A tyrosine on a strand, with alanines, serines and threonines around it, was the most distinctive residue of the site examined on this DsrE family protein from Oceanospirillaceae. The binder was a nanobody of 126 residues, numbered sequentially along its chain rather than by an antibody scheme. All structures and all changes in binding came from computation, not from experiment.

Target sequence: MSSTSYNLIIINSAPVSDAEPIDMALALAAFDQPTTLLFSGPGIYWLINHQAARKAGGKSPSRLIAALPMYECDAIYYSSSDRDSLCLAAKQLSSLASAVSDDTIKTLIASSHHCLSF

Starting nanobody: QVQLVESGGGLVQAGGSLRLSCAVSGRTVDRYHVGWFRQAPGKEREFVAGIMAIIGITYVADSAKGRFTISRDNAKNSVYLQMDSLKPEDTALYYCAAGLRQLDDGSMLIEDIDYWGQGTQVTVSS

The starting design had no reliably predicted position on the target. Each candidate added mutations to the best design so far and was compared with it.

L100R/D112L, both in the nanobody's CDR3, ranked lower than the start. The pair added a positive charge and removed a negative one, but neither design settled on the target, so there were no contacts to explain the difference.

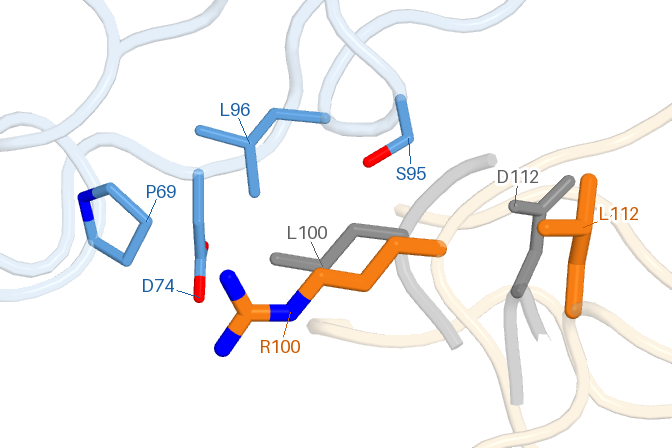
L100R/D112L with target P69, D74, S95 and L96; in the close-ups, old side chains are gray, new ones orange and target residues blue. Here and below, any dashes link polar atoms that lie close in one sampled model; some don't hold up in repeat predictions, and the text doesn't count them.

D30G in CDR1, combined with I57R in CDR2, was less likely to bind, by the model. Glycine made one loop more flexible, while arginine replaced a hydrophobic side chain in the other. The placement remained uncertain, and the two effects could not be separated.

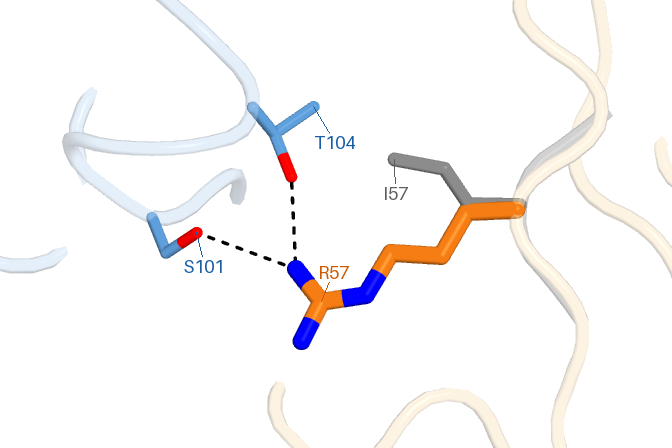
I57R with target S101 and T104.

D30S alone ranked higher and became the best design so far. The nanobody now took up a defined position, with its S30 just grazing target T4 near the N-terminus. So light a contact hardly explained the gain. Removing a negative charge may have helped, since the neighboring binder residue, R31, lay against the acidic target residues E72 and D74.

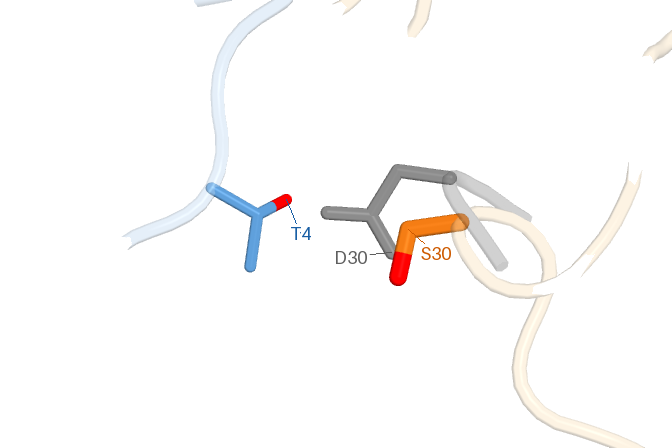
D30S with target T4.

The CDR3 pair L100N/Q102D ranked far lower. Both original residues had formed backbone hydrogen bonds with S98, on a strand of the target, and the candidate could no longer be placed with confidence. Asparagine and aspartate keep the same backbone groups, so the harm may have come from a changed loop shape, the lost hydrophobic leucine or the added charge.

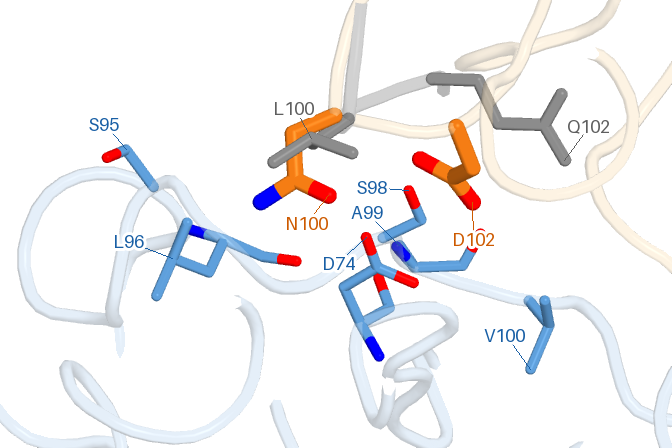
L100N/Q102D laid onto the earlier design's pose, with target D74, S95, L96, S98, A99 and V100.

With R31Y/I54H, the nanobody was much less likely to bind, by the model, and its position became uncertain. Binder R31 had formed salt bridges with target E72 and D74 and a hydrogen bond to the E72 backbone. Binder I54 had rested against target Y6 and A75, with its backbone hydrogen-bonded to that of target T4. Tyrosine could not supply the charge, and the polar histidine ring was probably a poor match for a hydrophobic patch. Either could have caused the drop.

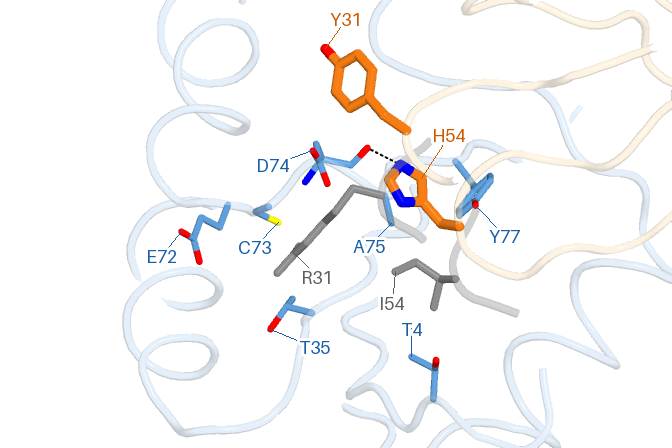
R31Y/I54H with target T4, E72, D74, A75 and Y77.

L100F/Q102P ranked far lower. The backbone hydrogen bonds to target S98 were again lost, along with any dependable placement. Proline has no amide hydrogen and restricts the backbone, which plausibly hindered pairing with the target strand, although the bulkier phenylalanine may also have contributed.

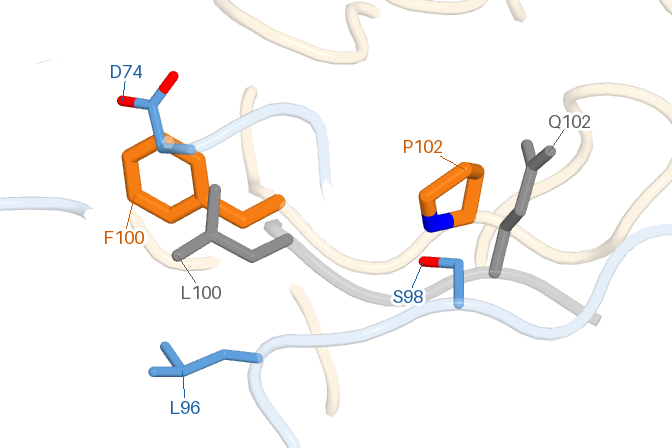
L100F/Q102P with target D74, L96 and S98.

S30F/I57T ranked lower, and the model could not settle on a binding position. Binder S30 had only brushed target T4, whereas binder I57 had lain against T107 in a target helix. The smaller, more polar threonine may have covered that helix less well, but its effect was not separable from that of the phenylalanine.

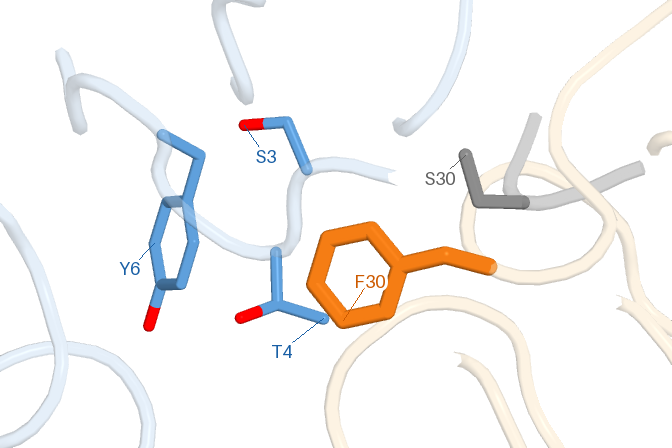
S30F with target S3, T4 and Y6.

The single CDR3 mutation E111V left the nanobody less likely to bind, by the model. The glutamate had made no persistent contact with the target, yet the candidate lost its defined position. The contacts did not explain this, though an effect on the shape of the loop was possible.

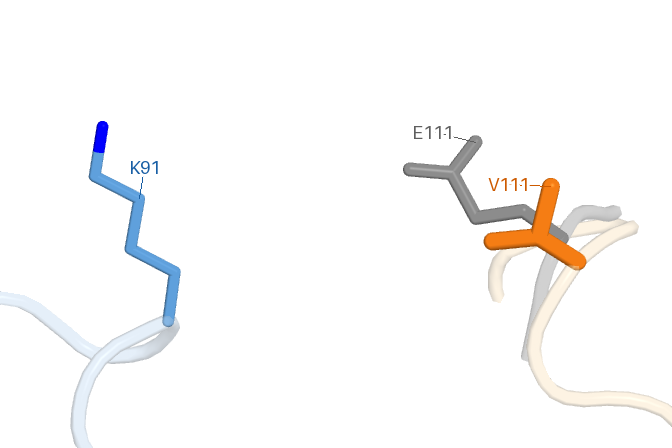
E111V with target K91.

I51F/I55R, both in CDR2, ranked far lower and could not be placed reliably. Binder I51 had made only glancing contact with target S2, but binder I55 had nestled against target Y6 and L108. A long, charged arginine probably suited that hydrophobic surface poorly, and the larger ring at position 51 may have disturbed the loop as well.

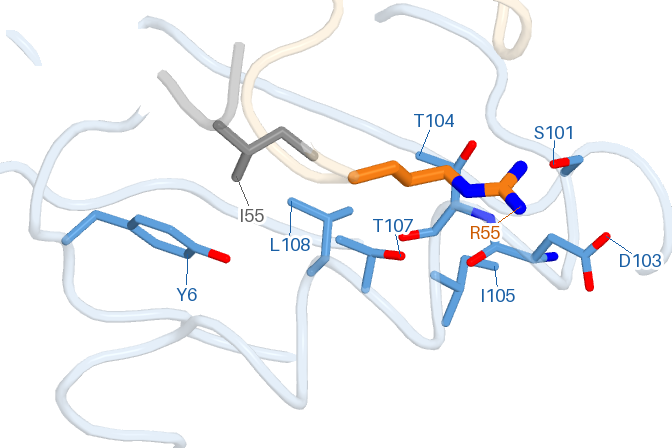
I55R laid onto the earlier design's pose, with target Y6, T104, I105, T107 and L108.

M52Q alone made the nanobody much less likely to bind, by the model. The methionine had lain against the target's strand tyrosine, Y77, and the helix residue T104, and without it no dependable complex emerged. Glutamine is similar in length but ends in a polar amide, which suggested that this spot needed a nonpolar side chain and not simply one of the right size.

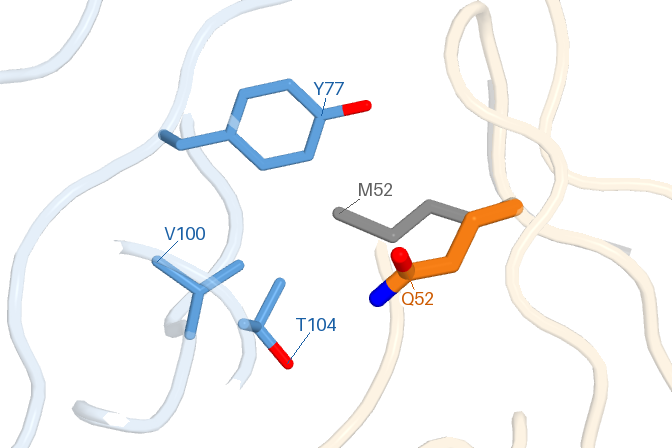
M52Q with target Y77, V100 and T104.

D104E/D114L in CDR3 ranked higher, and both mutations were carried forward. Like the aspartate before it, binder E104 hydrogen-bonded to target S80 and lay against S80 and A99. The longer side chain gave up contact with target V100 but reached target R83 to form a salt bridge. Position 114 made no lasting target contact with either residue. Elsewhere, binder I57 lost its contact with target T107, and binder L100 its backbone bond to target S98. The new salt bridge was a plausible source of the gain, but neither mutation was tested alone.

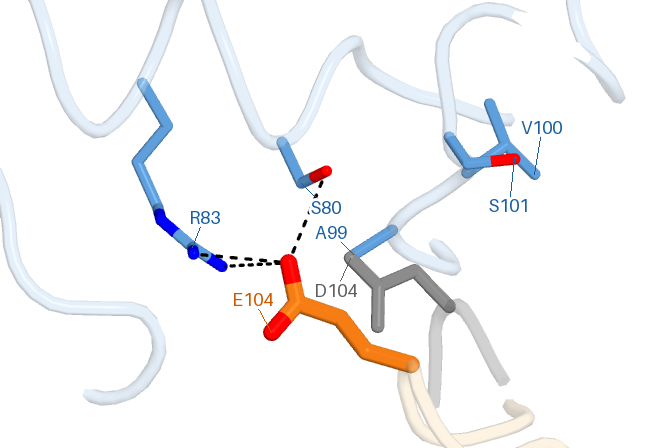
D104E with target S80, R83, A99 and V100.

R27Y/A53M, in CDR1 and CDR2, ranked lower than this new best design. Binder R27 had formed a salt bridge with target D74, whereas the tyrosine only skimmed target E72. Binder A53 had made a backbone hydrogen bond to target Y77, and the methionine held no consistent contact. Binder I54 gained contact with target T36, but the salt bridge from binder R31 to target E72 disappeared, as did hydrogen bonds from binder S30 and framework N74 to target T4. The spread of these losses suggested that the loops had shifted.

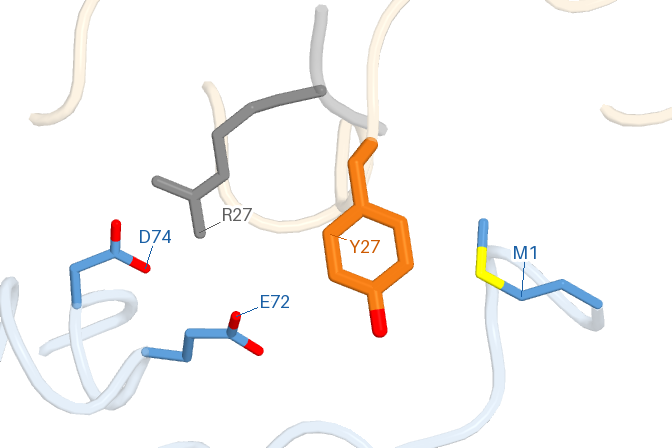
R27Y with target M1, E72 and D74.

S30Y ranked about level with the best design so far and was not kept. The serine had by now been hydrogen-bonding to target T4. The tyrosine lost that bond but lay against target T4 and P34, while binder I57 lost contact with target T104. The added surface apparently offset the losses, so position 30 could accommodate a large ring as well as a small polar group.

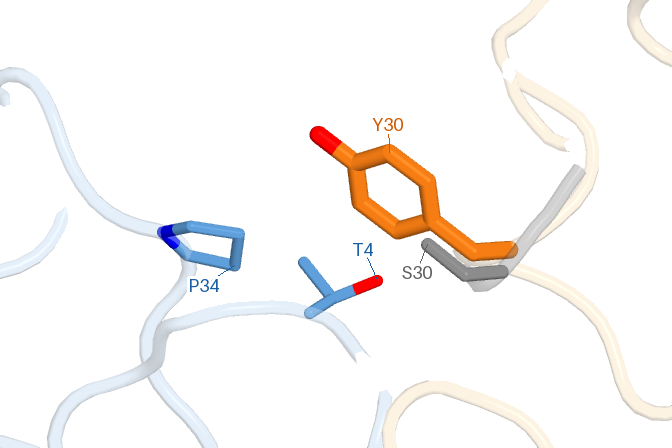
S30Y with target T4 and P34.

R27L/I57W was far less likely to bind, by the model. Leucine gave up the salt bridge to target D74 and found no stable contact, and binder R31 lost its salt bridge to target E72. Tryptophan spread over target D103, T104 and T107, where isoleucine had touched only T104. Covering more of the helix was therefore not enough, perhaps because charge pairing was lost or because the large ring strained the fit.

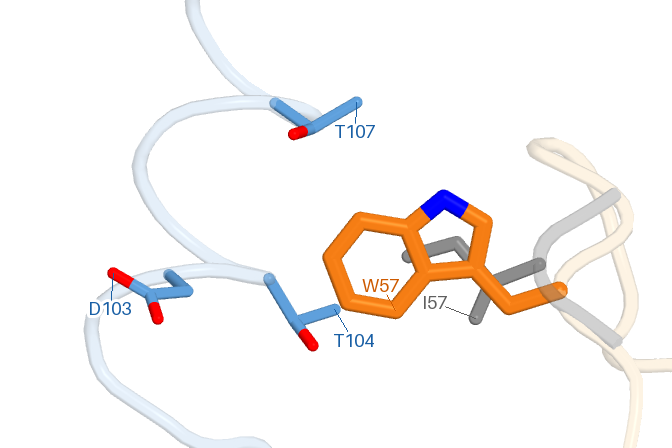
I57W with target D103, T104 and T107.

H33T/I55V, in CDR1 and CDR2, ranked lower. Binder H33 had leaned on target Y77 and hydrogen-bonded to target S98, and threonine maintained neither contact. Valine at position 55 still met target Y6 and L108 but no longer reached T107. Binder E104 also lost its hydrogen bond to target S80. Both replacements were smaller and probably left gaps in the interface.

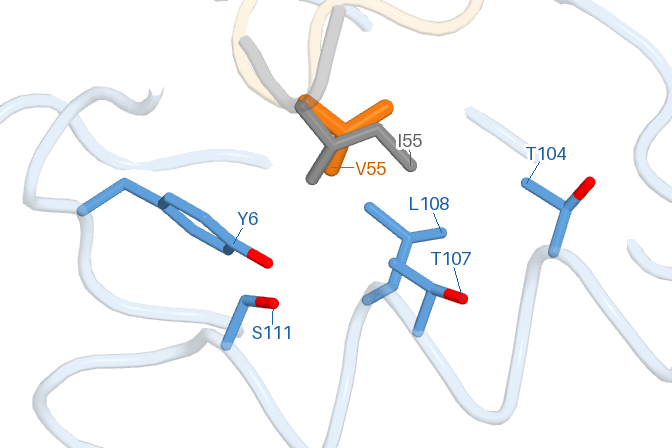
I55V with target Y6, T104, T107, L108 and S111.

I54L/R101K, in CDR2 and CDR3, ranked far higher, and both mutations were kept. Isoleucine had touched target Y6 and A75, whereas leucine, which branches farther from the backbone, fitted against target T4, Y6, P34 and T36. Arginine had simply rested on target S95, whereas lysine hydrogen-bonded to the S95 backbone and lay along target A97 and S98. Binder R31 gained contact with target P34, and binder L100 with target A75. Binder R27 exchanged its salt bridge with target D74 for a hydrogen bond to the backbone of target E72. The salt bridge from binder R31 to target E72 and the hydrogen bond from binder H33 to target S98 were lost. A closer fit seemed to outweigh these losses, though neither mutation could be credited alone.

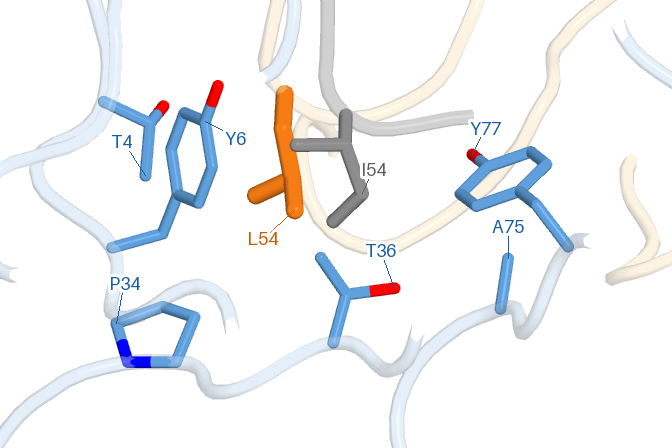
I54L with target T4, Y6, P34, T36, A75 and Y77.

This candidate was the best overall. It carried D30S/I54L/R101K/D104E/D114L, ranked far higher than the start and had a confidently predicted interface.

Final nanobody: QVQLVESGGGLVQAGGSLRLSCAVSGRTVSRYHVGWFRQAPGKEREFVAGIMALIGITYVADSAKGRFTISRDNAKNSVYLQMDSLKPEDTALYYCAAGLKQLEDGSMLIEDILYWGQGTQVTVSS

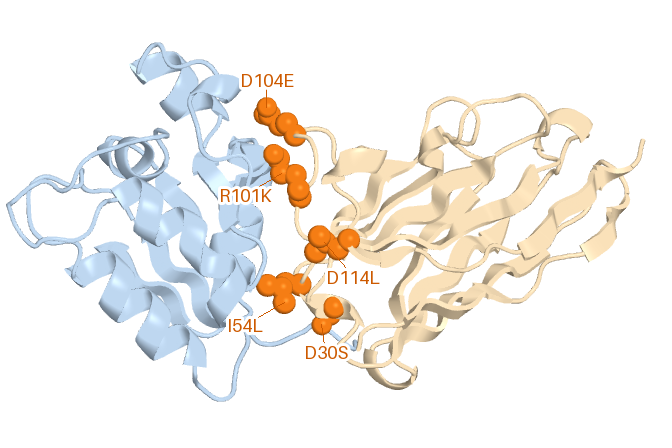
The whole final complex, with the target in pale blue, the nanobody in pale orange and side chains that differ from the start as orange spheres.

Overall, the predictions favored a nonpolar CDR2 surface, with binder M52 against target Y77 and T104, L54 against Y6, P34 and T36, I55 against Y6, T107 and L108, and I57 along the helix at T104 and T107. Binder H33 added a ring beside target Y77. Around this core they favored arginines at binder positions 27 and 31, facing target E72 and D74, and a neutral serine or tyrosine at position 30 beside target T4. In CDR3 they favored K101 along target S95, A97 and S98, a backbone at Q102 able to bond with target S98, and E104 reaching target S80.

The clearest things to avoid, each tested alone, were a polar amide at binder position 52, aspartate at 30 and valine in place of E111. Paired mutations also argued, less directly, against polar or charged residues at 54, 55 and 57, smaller residues at 33 and 55, tryptophan at 57, loss of the CDR1 arginines, and proline or aspartate at 102. Closely fitting side chains fared better in these predictions than added bulk.